A binder for this toxin from Chromatiaceae has to recognize a mostly helical surface of mixed chemistry. The toxin's Leu13, Trp17, Val18, Leu26 and Ile33 are nonpolar, while its Glu10, Glu15, Asp30 and Asp34 carry carboxylates that are costly to strip of water.

The toxin sequence is: MIYRLSVQAEADLAEIWVYSAEQWNLEQADRYIDALLSRFEWLCENLLLWKPRPEITEGLYSYPQQSHVIYFRAQGDPPGLIEIVRVLHGRMEPARHL

The starting binder, a nanobody, is: QVQLQESGGGLVQPGGSLRLSCIASGRTSSPKVYGWFRQVPGKERTFVSGIDWSDDSTYYVNSVKGRFTISRDRAKNTVYLQMNSLKPEDTAVYYCAARQFSVSQRYWGQGTQVTVSS

Computed backbone of the complex, before any changes:
């Protein structure tokens, strides 16, 4: 199984990188992003750990990572692809940004 | 692989202007986001400005807002930093850095010296 990023998820990651670089430094921003990308790969291998979020939208899943929450959905039957839909700060209301 | 090359640094008087360039070498897809950083001896690199390659969203640290402008040229695969109204405190080595997210790729250059002095 592989993952891909939605357009919105790529924009989310760009904003996270810039924010982290401004608040901390380049090295910490790169490490924060790499941890998120590694988590996306990890989610492709750990389907049993996906948290269903049907109260937001049917077929949506989430997983917390650092100060953010990864929102994603599976593609295919059986699943062959994860789409990362958004990466939102944990204080955000997901329904307002999905 | 993909390398970033900065250019356009130099010596300039206070109030002067410089334009830095960051060229991504290679024919692969452009990084999603670029950032300019600067470093004075003995200190960490600090963020100056950033640009999202796809939608031209721009970011600036407060100390450079209104003086610096980040931009891109898609045809030349180049990011620019126009630095106007330069002050002695802008003296630093300026680095270009970038990220791509579809693959885990970090990019940075060797730096270009900017010196603002009378």
């Amino acid at each position: 199984m592989i993952y891909r990023l939605s357009v919105q998820a790529e924009a989310d990651l760009a904003e996270i990188w810039v924010y982290s670089a401004e608040q901390w430094n380049l090295e910490q921003a790169d490490r924060y992003i790499d941890a998120l990308l590694s988590r996306f790969e990890w989610l492709c291998e750990n389907l049993l750990l996906w948290k269903p979020r049907p109260e937001i939208t049917e077929g949506l899943y989430s997983y917390p990572q650092q100060s953010h929450v990864i929102y994603f959905r599976a593609q295919g039957d059986p699943p062959g692809l994860i789409e990362i839909v958004r990466v939102l700060h944990g204080r955000m209301e997901p329904a307002r940004h999905l | 692989q993909v390398q970033l090359q900065e250019s356009g640094g130099g010596l300039v008087q206070p109030g002067g202007s410089l334009r830095l360039s960051c060229i991504a070498s290679g024919r692969t897809s452009s990084p999603k986001v670029y950032g300019w950083f600067r470093q004075v001896p003995g200190k960490e690199r600090t963020f100056v400005s950033g640009i999202d390659w796809s939608d031209d969203s721009t970011y600036y640290v407060n100390s450079v807002k209104g003086r610096f402008t980040i931009s891109r040229d898609r045809a030349k695969n180049t990011v620019y930093l126009q630095m106007n109204s330069l002050k002695p405190e802008d003296t630093a080595v300026y680095y270009c850095a970038a990220r791509q997210f579809s693959v885990s790729q970090r990019y940075w250059g060797q730096g270009t010296q900017v010196t603002v002095s009378s």

Numbering is sequential along each chain and follows no antibody scheme. All structures and binding effects here come from computation, with none measured. Each variant is compared with the parent sequence, the best design up to that point.

The Tyr59→Phe + Phe101→Asn replacement severely compromises predicted affinity. In the parent sequence, binder Tyr59 rests on toxin Val18, and binder Phe101 covers toxin Leu13, Ala14 and Ile33. The variant cannot be placed reliably on the toxin. A small amide is plausibly a poor substitute for a ring on that nonpolar patch, although the lost tyrosine hydroxyl may also matter.

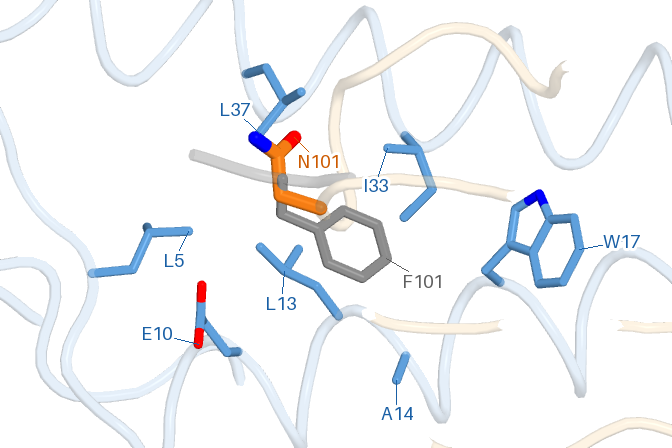
Phe101→Asn is laid onto the parent's pose near toxin Leu13, Ala14 and Ile33, with the old side chain gray, the new one orange and toxin residues blue. These views use one predicted model apiece and draw its polar contacts as dashes; a bond that most other predictions lack is treated as absent in the text.

Phe101→Asp + Ser102→Gln + Arg106→Gln may render the binder far less potent, according to the model. Again no dependable complex emerges. Binder Ser102 only grazes the toxin, but the other replacements put a charge at the nonpolar patch and remove a salt bridge to toxin Asp34.

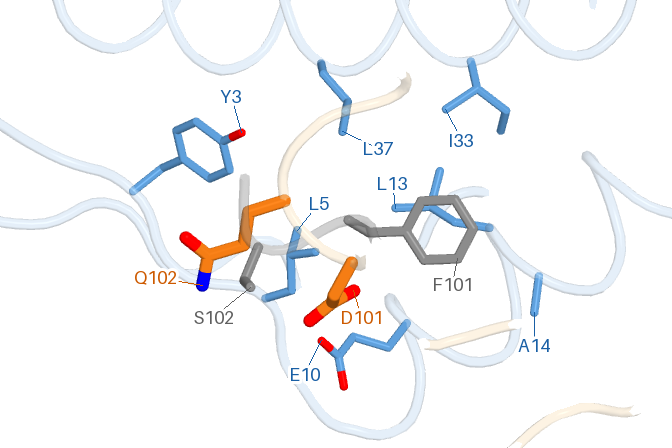
Phe101→Asp and Ser102→Gln are laid onto the parent's pose near toxin Tyr3, Leu5, Leu13 and Ile33.

Ser57→Asn + Val103→Glu likely makes a tighter binder in the prediction, and this variant becomes the parent sequence. Binder Val103 only brushes toxin Leu37, and neither position 57 nor the new glutamate makes a lasting contact. The contacts do not explain the gain.

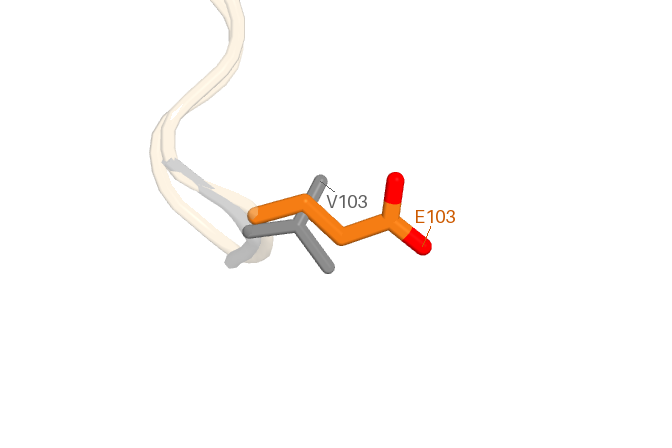
Val103→Glu is shown with no toxin residue close enough to draw.

Bearing Tyr34→Lys + Ala97→Leu + Arg106→Asn, the binder is predicted to bind much less strongly. Its position on the toxin becomes uncertain. Binder Ala97 normally fits against toxin Trp17 and Leu26, where leucine may be too bulky. The lysine also brings a charge near that tryptophan, and the asparagine cannot retain the salt bridge to toxin Asp34.

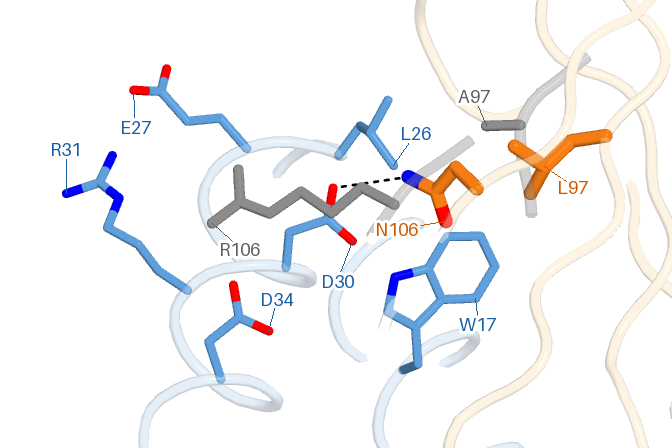
Arg106→Asn and Ala97→Leu appear with toxin Trp17, Leu26, Asp30 and Asp34.

The Ser54→Ala + Gln105→Gly replacement spares predicted affinity, and the parent sequence stands. Neither position engages the toxin steadily, before or after. Elsewhere, binder Lys32 gains a salt bridge to toxin Glu10 while hydrogen bonds to toxin Asn25 and Asp34 lapse, perhaps an even trade.

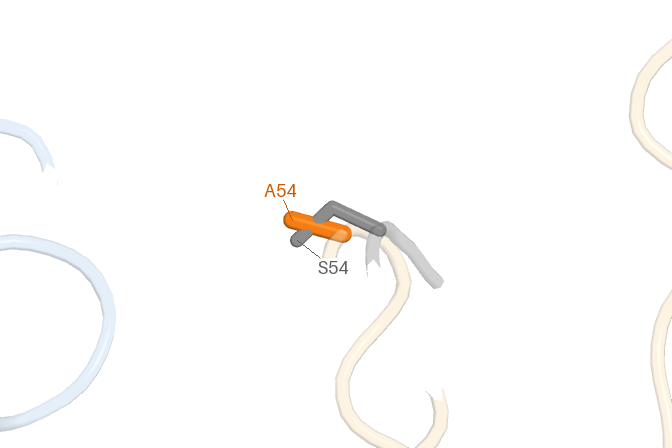
Ser54→Ala is shown with no toxin residue within drawing range.

Val33→Leu + Ser102→Val may leave the binder far less potent in the model. The leucine meets toxin Ala14 and Trp17 just as valine does, and position 102 stays marginal. Binder Lys32 and Ala97, however, lose their packing on those same toxin residues, which suggests that the longer side chain props the surfaces apart.

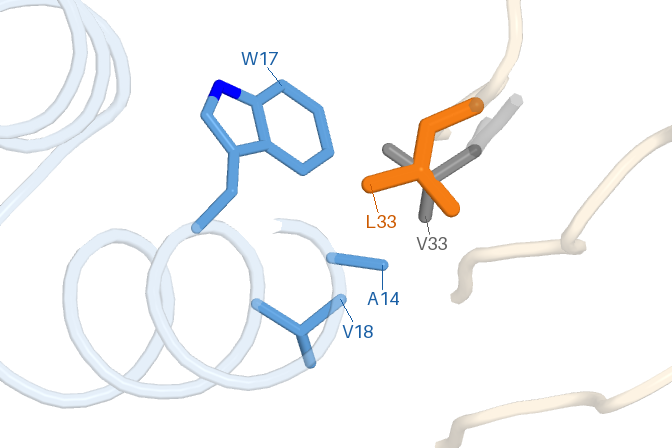
Val33→Leu appears beside toxin Ala14, Trp17 and Val18.

Gln105→Gly + Arg106→Ser is expected to give a tighter binder, and both replacements are carried forward. The arginine's salt bridge to toxin Asp34 disappears, but the serine hydrogen-bonds to toxin Asp30 through both side chain and backbone. The glycine backbone now bonds to Asp34 as binder Ser104 lets go, and binder Lys32 pairs with toxin Glu10. Small residues may let this stretch of CDR3 approach the carboxylates closely.

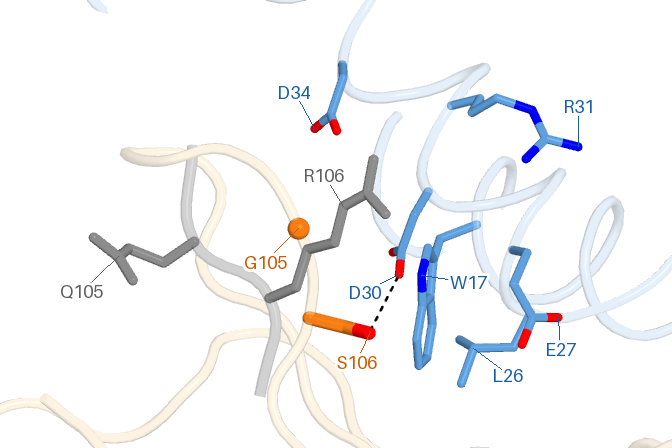
Arg106→Ser and Gln105→Gly appear with toxin Asp30 and Asp34.

With Val33→Met + Tyr34→Ile + Ala97→Ile, the binder is modelled to bind less strongly. Methionine keeps the valine's partners, position 34 loses its faint touch on toxin Trp17, and Ile97 reaches toxin Leu26 as well as Trp17. Binder Glu44 also ends up near toxin Glu27. Repulsion between those like charges, or crowding around the tryptophan, could outweigh the added packing.

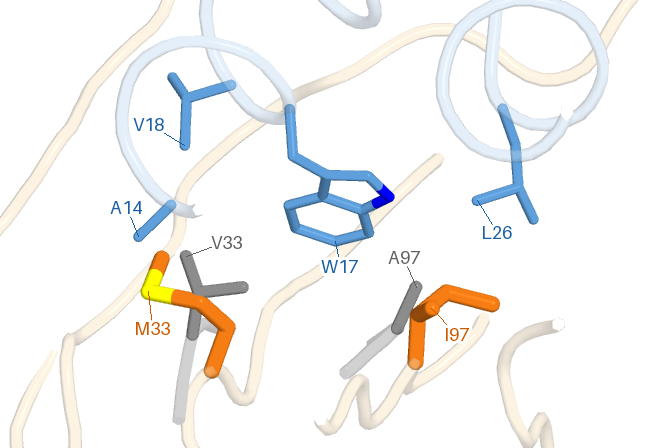
Val33→Met and Ala97→Ile appear with toxin Ala14, Trp17, Val18 and Leu26.

The Asp52→Ser + Gln100→Ser replacement leaves computed affinity about unchanged and is not kept. Position 52 skims toxin Ala11 and Ala14 either way, and position 100 has no steady partner. New contacts from binder Tyr59 to toxin Glu15 and binder Ser104 to toxin Asp34 bring no evident benefit.

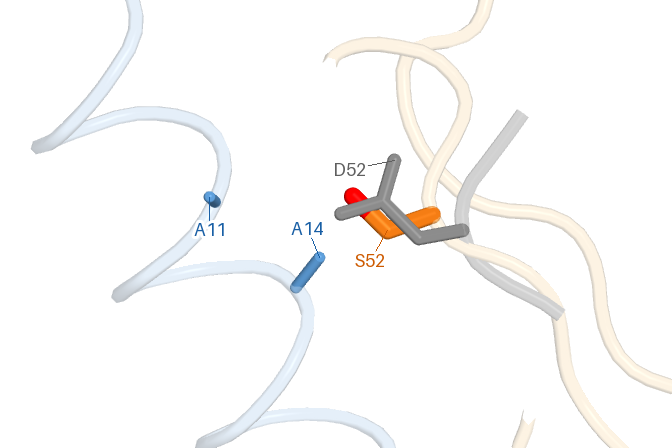
Asp52→Ser appears beside toxin Ala11 and Ala14.

Gly35→Ser + Asp55→Asn + Ser106→Phe may render the binder far less potent, by prediction. Binder Ser35 presses on toxin Trp17, which glycine scarcely reaches, while position 55 remains peripheral. The phenylalanine lies against toxin Trp17, Leu26 and Asp30, but the serine's hydrogen bonds are gone, as is the bond from binder Gly105 to toxin Asp34. Nonpolar contact seems poor compensation for leaving carboxylates with fewer partners.

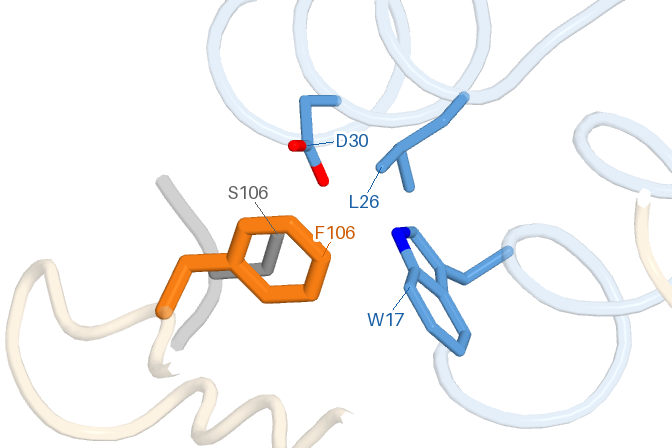
Ser106→Phe appears with toxin Trp17, Leu26 and Asp30.

Val33→Tyr + Arg99→Leu likely makes a much looser binder, with no trustworthy predicted arrangement. In the parent sequence, binder Arg99 lies along toxin Trp17 and Ile33 and forms salt bridges with toxin Asp30 and Asp34. Leucine can imitate only the nonpolar part of that role, and tyrosine may overfill the valine's place.

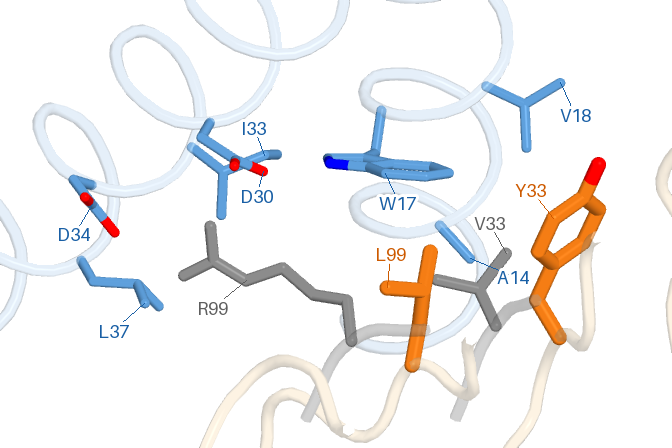
Arg99→Leu and Val33→Tyr appear with toxin Ala14, Trp17, Asp30 and Asp34.

Bearing Lys32→Arg + Val33→Thr + Arg99→Tyr, the binder is computed to bind far less strongly. No credible complex is available to inspect. Position 32 keeps the charge that pairs with toxin Glu10, but position 99 loses its charge, and threonine brings a hydroxyl to a nonpolar contact. Either of those could be responsible.

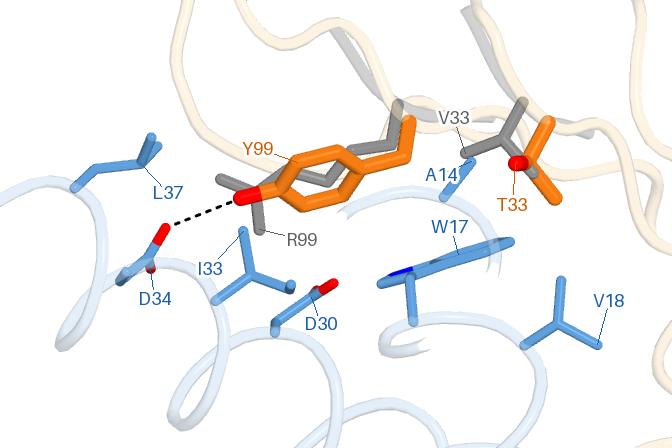
Arg99→Tyr and Val33→Thr appear with toxin Ala14, Trp17, Asp30 and Asp34.

The Asp52→Ser + Ser54→Ala replacement has little effect on predicted affinity, so the parent sequence remains. Position 52 still skims the surface, and the alanine now touches toxin Ala11. Binder Tyr59 and Phe101 extend to toxin Glu15 and Glu10, respectively, without a net gain.

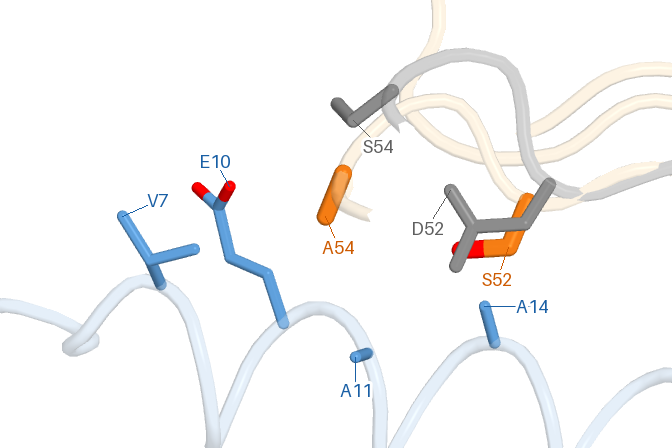
Asp52→Ser and Ser54→Ala appear near toxin Val7, Glu10, Ala11 and Ala14.

Asp52→Ser + Trp53→Val + Ser54→Ala may render the binder more potent in the model, and it becomes the parent sequence. Only the valine distinguishes it from the preceding variant, yet neither residue at position 53 holds the toxin. Binder Ala54 now rests on toxin Glu10 as well as Ala11, and binder Ser106 gains a hydrogen bond to toxin Trp17. Removing the bulky ring may help indirectly, by letting CDR2 settle.

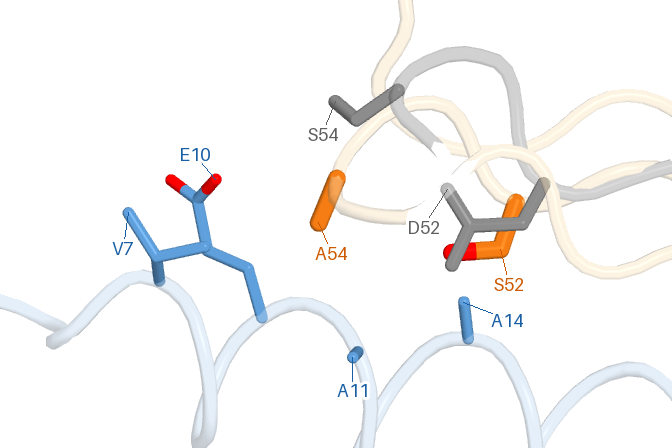
Ser54→Ala and Asp52→Ser appear with toxin Val7, Glu10, Ala11 and Ala14.

Ser52→Gln + Phe101→Arg is predicted to make a much looser binder. The arginine forms a salt bridge with toxin Glu10 but abandons toxin Leu13, Ala14 and Ile33. The glutamine packs against toxin Ala11 and Ala14, while binder Ala54 loses its hold. An exposed ion pair probably cannot repay the loss of nonpolar burial.

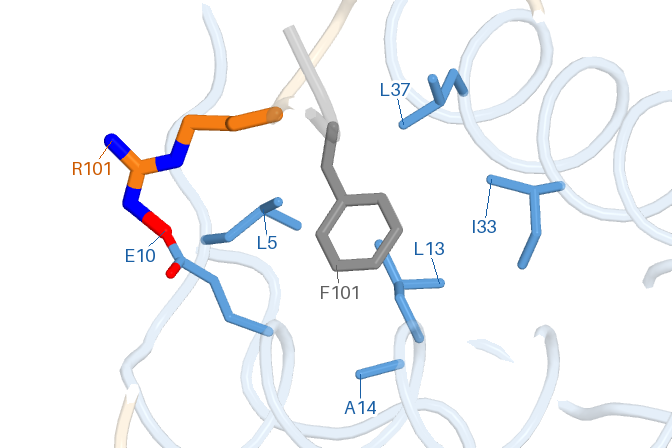
Phe101→Arg appears with toxin Glu10, Leu13, Ala14 and Ile33.

Carrying Val33→Glu + Tyr59→Arg, the binder is expected to bind far less strongly. The arginine keeps the contact with toxin Val18 and adds a salt bridge to toxin Glu15. The glutamate, however, leaves toxin Ala14 and lies against toxin Trp17 and Val18, a presumably costly setting for a charge. Binder Lys32 also loses its salt bridge, and binder Ala54 its packing.

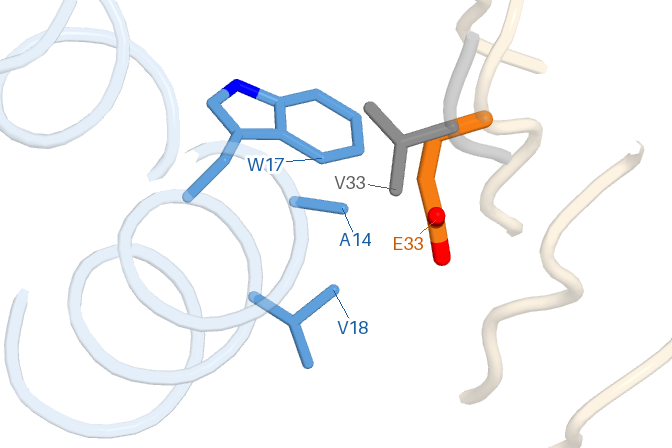
Val33→Glu appears beside toxin Ala14, Trp17 and Val18.

The Arg99→Phe + Glu103→Phe replacement sharply compromises predicted affinity. Binder Phe99 still meets toxin Trp17 but gives up toxin Ile33 and the salt bridges to Asp30 and Asp34, while position 103 stays at the fringe. Every variant lacking Arg99 fares badly, which points to the importance of its charge, although none replaces it alone.

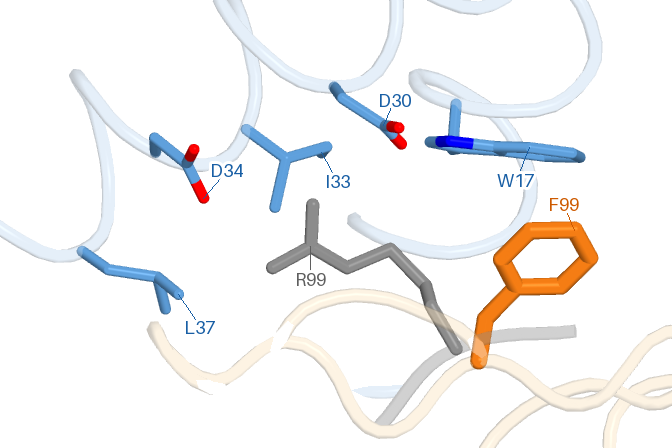
Arg99→Phe appears with toxin Trp17, Asp30, Ile33 and Asp34.

Lys32→Thr + Phe101→Tyr + Ser104→Ala may make the binder less potent, as modelled. The tyrosine keeps toxin Leu13 and Ile33, reaches toxin Leu5 and Leu37, and hydrogen-bonds to the toxin backbone at Ala14. The threonine forfeits the salt bridge to toxin Glu10, and the alanine the hydrogen bond to toxin Asp34. Those losses could explain the decline, leaving the tyrosine's own worth unresolved.

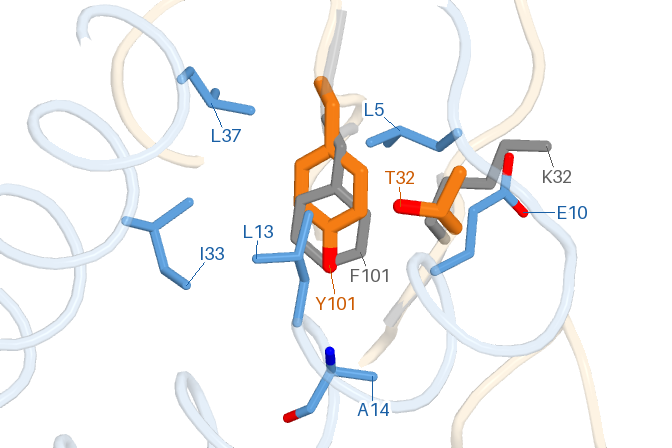
Phe101→Tyr and Lys32→Thr appear with toxin Leu5, Glu10, Leu13, Ala14, Ile33 and Leu37.

The best design overall carries Asp52→Ser + Trp53→Val + Ser54→Ala + Ser57→Asn + Val103→Glu + Gln105→Gly + Arg106→Ser. It has a confidently modelled interface and is predicted to bind far better than the starting nanobody.

Its sequence is: QVQLQESGGGLVQPGGSLRLSCIASGRTSSPKVYGWFRQVPGKERTFVSGISVADDNTYYVNSVKGRFTISRDRAKNTVYLQMNSLKPEDTAVYYCAARQFSESGSYWGQGTQVTVSS

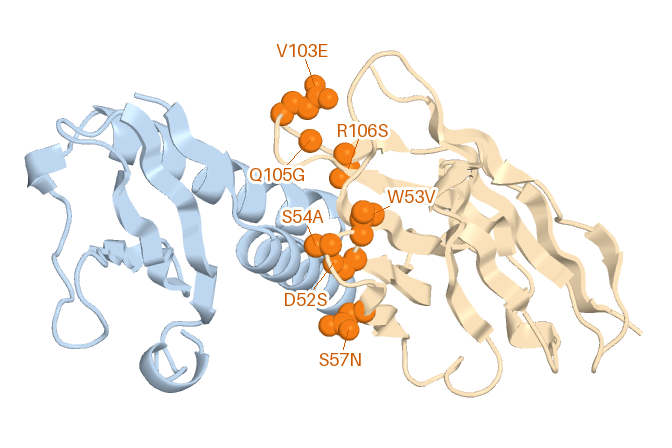
The final complex shows the toxin in pale blue and the binder in pale orange, with side chains that differ from the start as orange spheres.

The predictions favor a binder that covers the toxin's nonpolar surface while supplying partners for its carboxylates. The likely anchors are binder Arg99, which combines packing with salt bridges to toxin Asp30 and Asp34, and an aromatic ring at position 101 over toxin Leu13, Ala14 and Ile33. A compact valine at binder position 33 suits toxin Ala14 and Trp17. Binder Phe37, Phe47, Tyr59 and Trp108 extend the cover across toxin Val18, Ala21 and Leu26.

At the edges, the models favor binder Lys32 opposite toxin Glu10, small residues at binder positions 52 to 54, and the binder's Ser104, Gly105 and Ser106 as hydrogen-bonding partners for the toxin's aspartates. Since these replacements come in groups, the cautions are inferences: avoid charge or extra bulk at binder position 33, crowding around toxin Trp17, a polar substitute for the ring at binder position 101, and nonpolar packing bought at the expense of bonds to toxin Asp30 and Asp34.